A phenylalanine near the end of a helix stands out at one side of the binding site on the YjcQ protein of Flavonifractor plautii. Leucines and tyrosines extend this hydrophobic surface, with charged residues alongside.

Target sequence: MEEYLNVYRCFYRVVGQLVARREFLTYQRQTSNSKAYEIAPARSVKELLEEQPLEQAQNMLQVWAAAGLVEAEPEIVVNTTVQGRTVRAIRFQRAAVSLVKDFIY

Starting minibinder, 94 residues: DFERIERYFEELKREFGEAGEIVEKLVRRVIKKAREYIREGKPEKLSELVNEALEIFREKVEKKLSPDDFRELYVLLGLLSGIAIEALEEEYNQ

All structures here are predicted, and every outcome is computed from the modelled interface rather than measured. Initially, binder helix 1 covers target L99 and F103, helix 3 meets target Y4 and Y8, and helix 4 runs across the site. Each step modifies the best design so far, called the reference, and is compared with it.

Step 1 combines L46I in helix 3 with G78Y and L80F in helix 4, and the calculation strongly disfavors it. Binder L80 originally rests against target L99 and F103, while L46 and G78 graze target L5 and Y8, respectively. The variant cannot be placed reliably on the target. The added rings may crowd the interface, but no single replacement can be blamed.

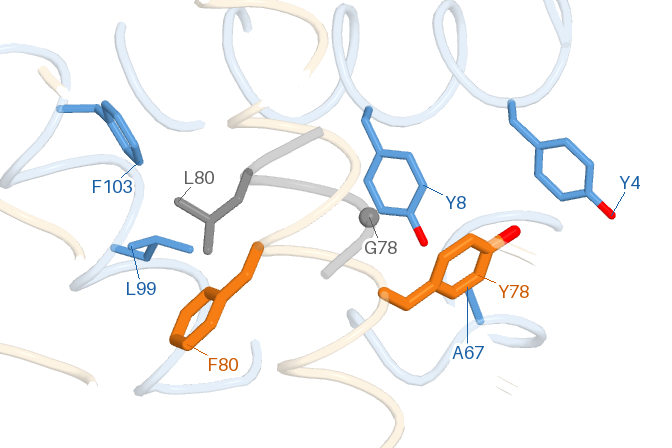
G78Y and L80F are shown with old side chains in gray, new ones in orange, and target Y4, Y8, A67, L99 and F103 in blue. These views use one predicted model apiece and draw its polar contacts as dashes; the discussion ignores those that don't recur across predictions.

Step 2, Y8R in helix 1, has a positive predicted effect. The binder's tyrosine lies against target L99 and F103. Arginine gives up F103, keeps L99 and forms a salt bridge with target D102, while binder E86 gains contact with target Y12. A long, positively charged side chain plausibly suits this boundary between hydrophobic and acidic surface. This design becomes the reference.

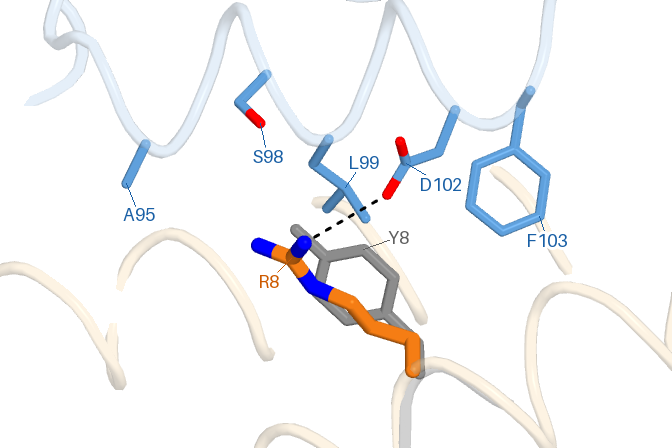
Y8R is shown with target L99, D102 and F103.

Step 3, E44M in helix 3, is disfavored by the calculation and dropped. Neither side chain contacts the target consistently, so the contacts do not explain the result.

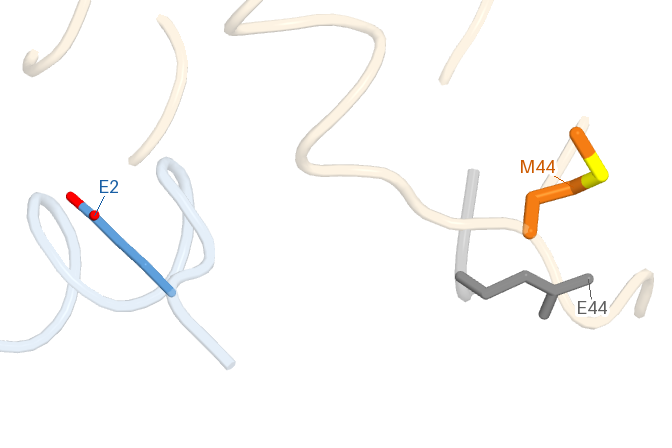
E44M is shown with target E2.

For step 4, which joins I5V, E48A and E86D, the predicted effect is negative and the reference stands. The smaller valine still meets target F103, and binder position 48 has no lasting contact either way. In helix 4, binder E86 touches target Y12 and pairs with R13, whereas aspartate pairs with both target R9 and R13. The added ion pairing is not enough to carry this combination.

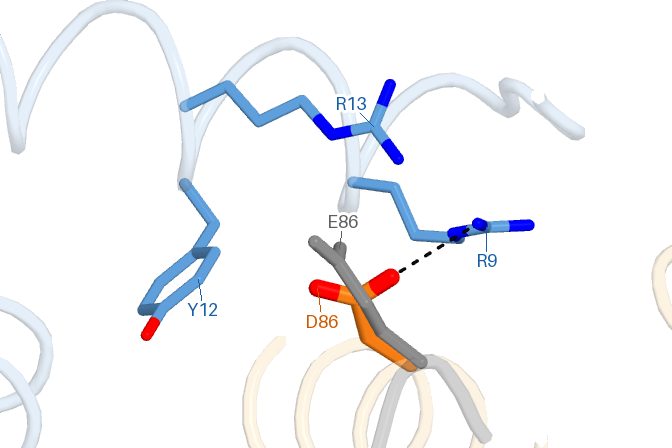
E86D is shown with target R9, Y12 and R13.

Step 5 joins D1M, N51K and E86D and is favored by the calculation. At the binder's N-terminus, methionine settles against target F103, which aspartate only brushes. Binder K51 keeps the contact with target Y4, and D86 again pairs with target R9 and R13. New hydrogen bonds run from binder R4 to the backbone of target D102, and from binder S47 to that of target Y4 and L5. Better hydrophobic cover of F103 is a plausible contributor, though it is not isolated here. All three replacements enter the reference.

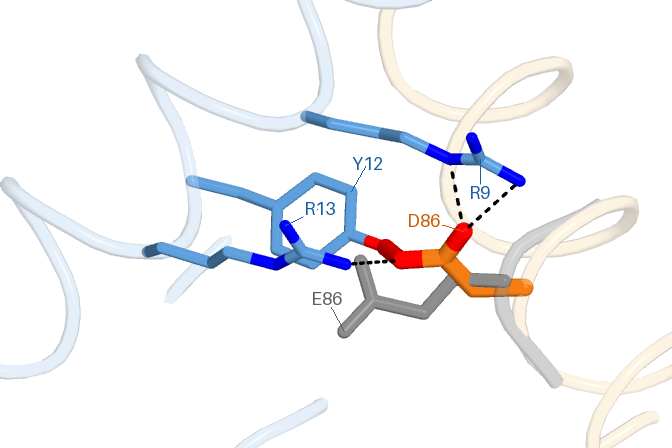
E86D appears beside target R9, Y12 and R13.

Step 6, E21K, leaves the prediction essentially unchanged and is not kept. This helix 2 position lies away from the target, which probably explains why its charge can be reversed.

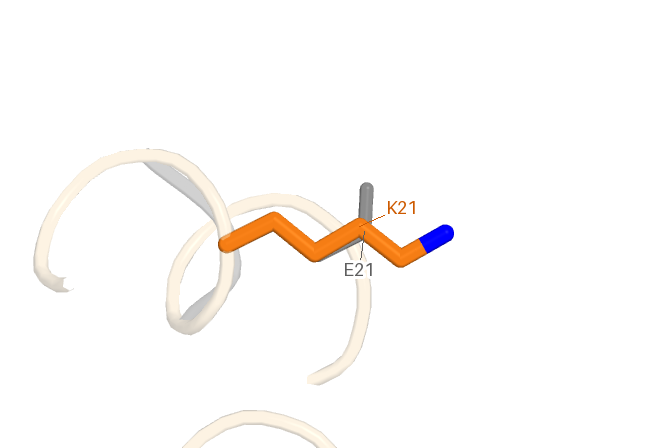
E21K is shown with no target residue close enough to draw.

The calculation is indifferent to step 7, comprising F2L, R8K and E55R, so the reference remains. Binder positions 2 and 55 make no persistent contact before or after. Binder K8 stays against target L99 but lacks the salt bridge to D102. Positive charge nearby may be sufficient, although the other replacements could mask a cost.

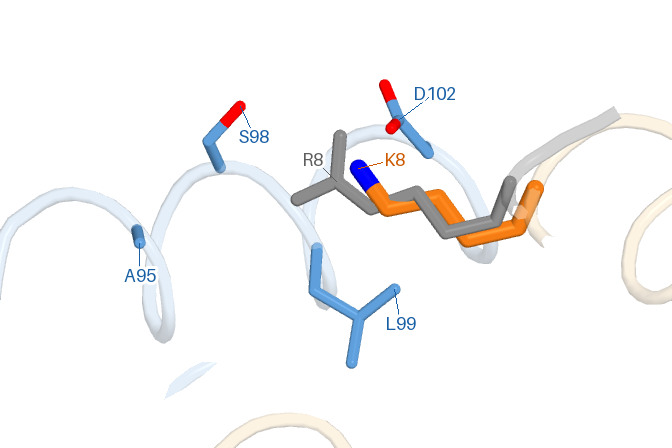
R8K is shown with target A95, S98, L99 and D102.

Step 8 pairs I5V with V75I, and its predicted effect is negative. Binder V5 still touches target F103. In helix 4, I75 keeps target G68 and L69 and adds Q93, but binder R71 loses its hydrogen bond to the target G68 backbone and its salt bridge with target E71. Both designs containing I5V fare worse, which casts suspicion on the shorter side chain without isolating it. Neither replacement is retained.

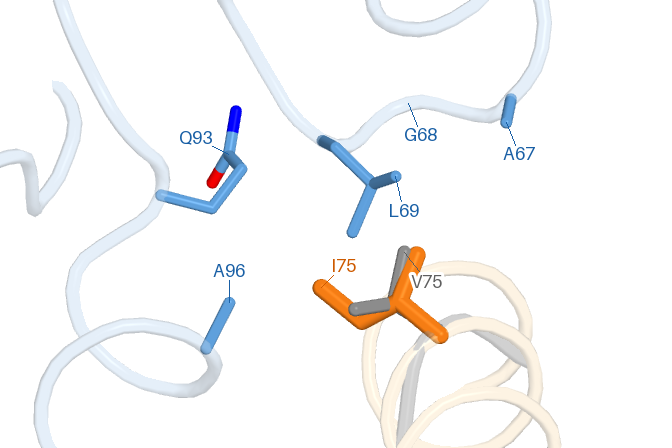
V75I is shown with target G68, L69 and Q93.

Step 9, with R4D, V75L and I83L, is strongly disfavored and discarded. Binder R4 donates hydrogen bonds to the backbone of target D102 and Y105. Aspartate keeps contact with target F103 but cannot supply those bonds, and it brings negative charge toward the target's acidic C-terminal region. Binder L75 trades target G68 for Q93 and A96, and binder L83 adds target L99 to Y12 and F103. The charge reversal is a plausible cause, though either leucine may also fit poorly.

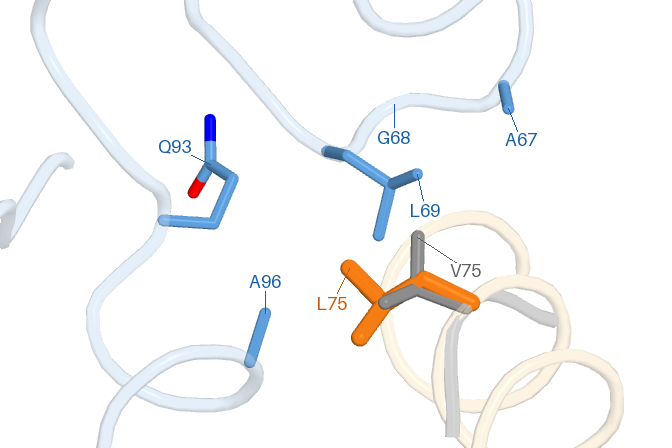
V75L is shown with target G68, L69, Q93 and A96.

The predicted effect of step 10, L76N in helix 4, is negative. Leucine spans target A95 and L99, whereas asparagine reaches only L99. Binder V75 gains target A96, but binder R4 loses its bond to the target D102 backbone. A polar amide is costly to bury and probably suits this nonpolar patch poorly, so the reference keeps leucine.

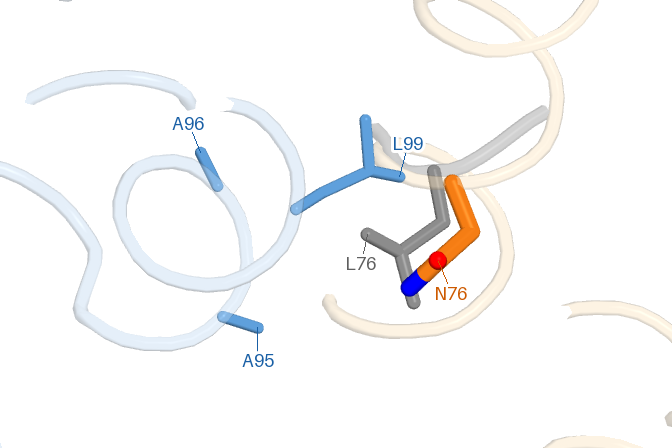
L76N is shown with target A95, A96 and L99.

Step 11 introduces I5T and D86S, with a large negative predicted effect. Binder T5 scarcely reaches target F103, and S86 touches target Y12 but cannot form the salt bridges to R9 and R13. Binder R4 also loses F103 and its bonds to the target backbone. New contacts from binder F2, R8 and I83 to target F103, S98 and V100, respectively, do not compensate. Lost hydrophobic cover and lost charge pairing may both contribute, and neither replacement is kept.

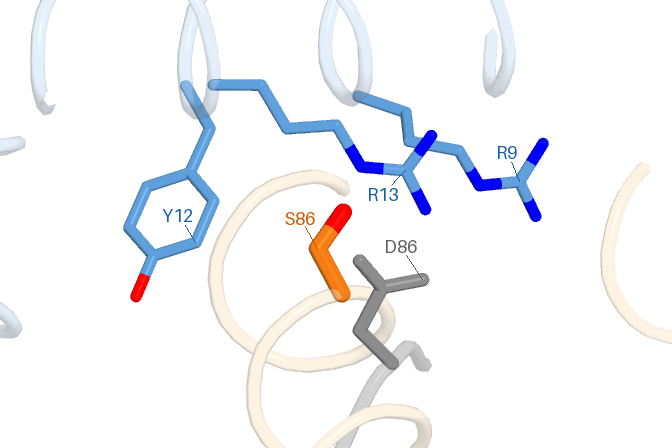
D86S is shown with target R9, Y12 and R13.

Step 12, K51R in helix 3, is neutral in the calculation. Both side chains lie against target Y4, consistent with either long, basic residue suiting the aromatic ring. Binder S47 loses a contact with target E2 at no evident cost. Lysine stays.

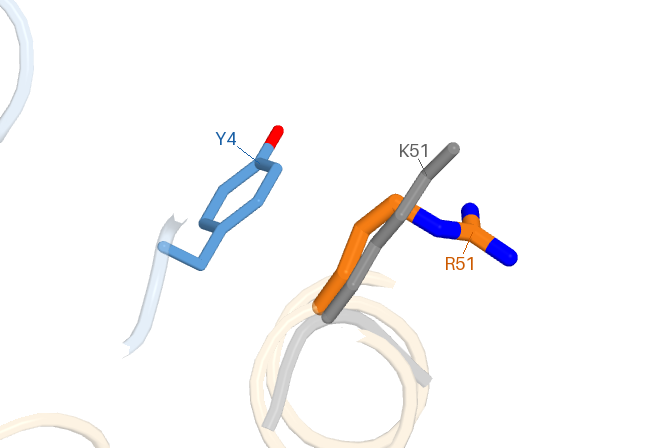
K51R is shown with target Y4.

In step 13 the replacement is M1L, which the calculation disfavors. Both residues contact target F103, so the contacts do not account for the difference. Methionine, which is retained, may adapt better to the ring because it is flexible and unbranched.

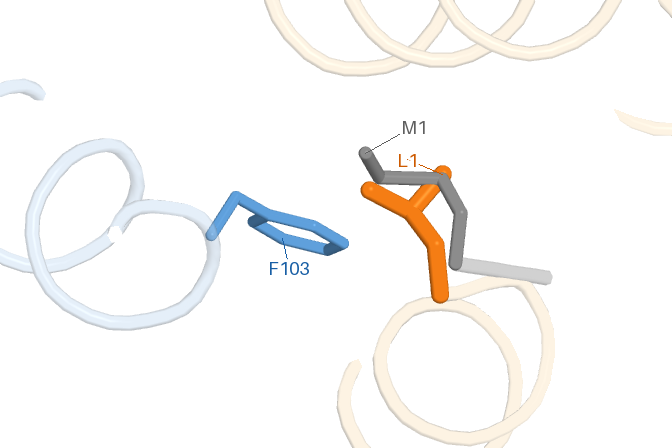
M1L is shown with target F103.

Step 14 places G82A and E89I in helix 4, and the predicted effect is positive. Binder G82 only skims target L5, whereas the alanine methyl group rests against target Y8. Binder E89 forms a salt bridge with target R9, which isoleucine hardly reaches. Alanine may fill a small gap and stabilize the helix, although its contribution cannot be separated from that of E89I. Both pass into the reference.

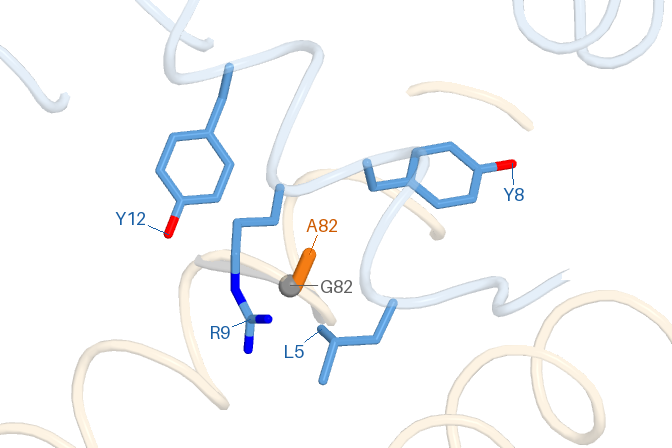
G82A is shown with target L5, Y8, R9 and Y12.

Step 15 places V50K and L54N in helix 3 and is strongly disfavored by the calculation. Binder V50 contacts target Y4, L5 and Y8, and lysine loses L5. Binder L54 lies against both target tyrosines, while asparagine holds neither. The backbone hydrogen bonds made by binder S47 and the contact of binder K51 with target Y4 also disappear. Together the polar replacements appear to loosen this helix from a hydrophobic surface, and they are dropped.

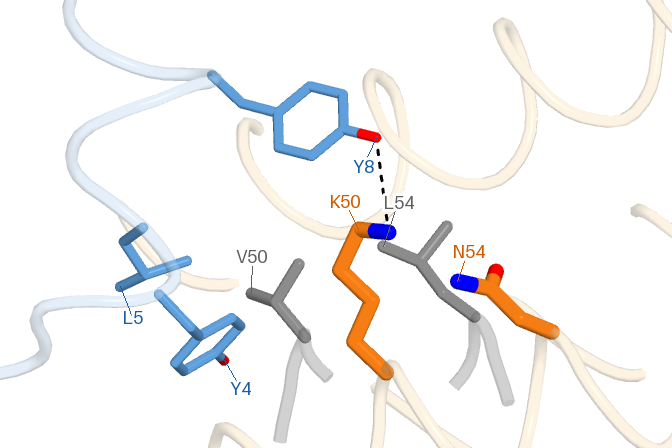
V50K and L54N are shown with target Y4, L5 and Y8.

Step 16, R71Y in helix 4, has no appreciable predicted effect. Arginine bonds to the backbone of target G68 and pairs with target E71, whereas tyrosine leans on target A67. These polar interactions may be worth little, or the new contact may offset their loss. The reference keeps arginine.

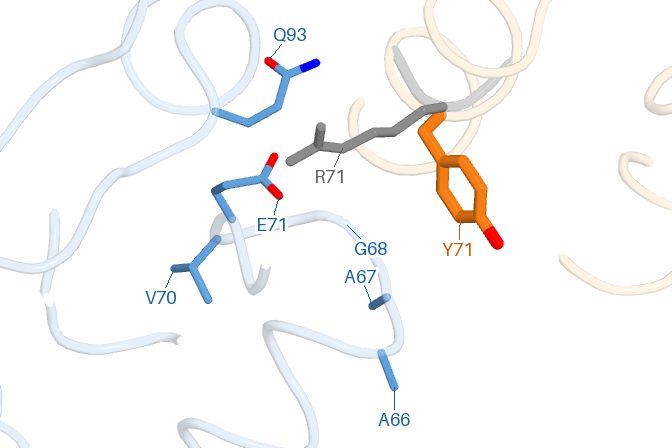
R71Y is shown with target A67, G68 and E71.

Step 17 combines I5F, R8K and S47G and comes out level with the reference in the calculation. Binder F5 maintains contact with target F103, and K8 meets target L99 and F103 without the D102 salt bridge. Binder G47 loses the serine's hydrogen bonds to target Y4 and L5, while binder R4 shifts a backbone bond from target Y105 to F103. Gains and losses may cancel, and none of the replacements is adopted.

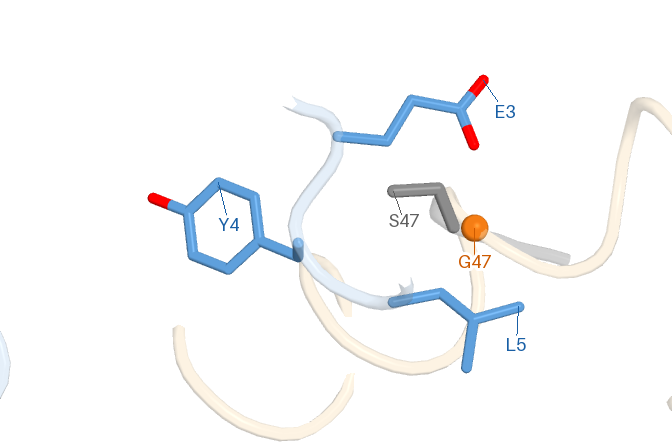
S47G is shown with target E3, Y4 and L5.

The best design overall is that of step 14, carrying D1M, Y8R, N51K, G82A, E86D and E89I. The calculation strongly favors it over the start, and its interface is predicted with confidence.

Final sequence: MFERIERRFEELKREFGEAGEIVEKLVRRVIKKAREYIREGKPEKLSELVKEALEIFREKVEKKLSPDDFRELYVLLGLLSAIAIDALIEEYNQ

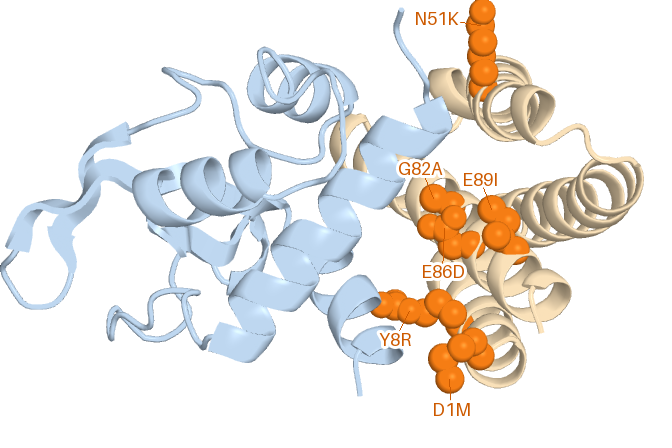
The final complex is shown with the target in pale blue, the binder in pale orange and side chains that differ from the start as orange spheres.

For this target, the predictions favor a hydrophobic binder face with matching charges at its edges. Binder M1, I5, L80 and I83 surround target F103, with methionine preferred to leucine at position 1. Binder L76 covers target A95 and L99, and the unvaried L79 sits centrally. Binder V50 and L54 cover target Y4 and Y8, with the small A82 also against Y8. At the edges, the favored design offers R4 to the target's C-terminal backbone, a basic residue at position 8 near target D102, and an acidic one at position 86 facing target R9 and R13. Binder positions 21, 51 and 71 tolerate the alternatives tried.

The predictions argue against asparagine at binder position 76 and, for unclear reasons, methionine at 44. On the less certain evidence of combined replacements, they also discourage polar residues at 5, 50 and 54, aromatic bulk at 78 and 80, larger side chains at 75, an acid at 4 and loss of the acid at 86.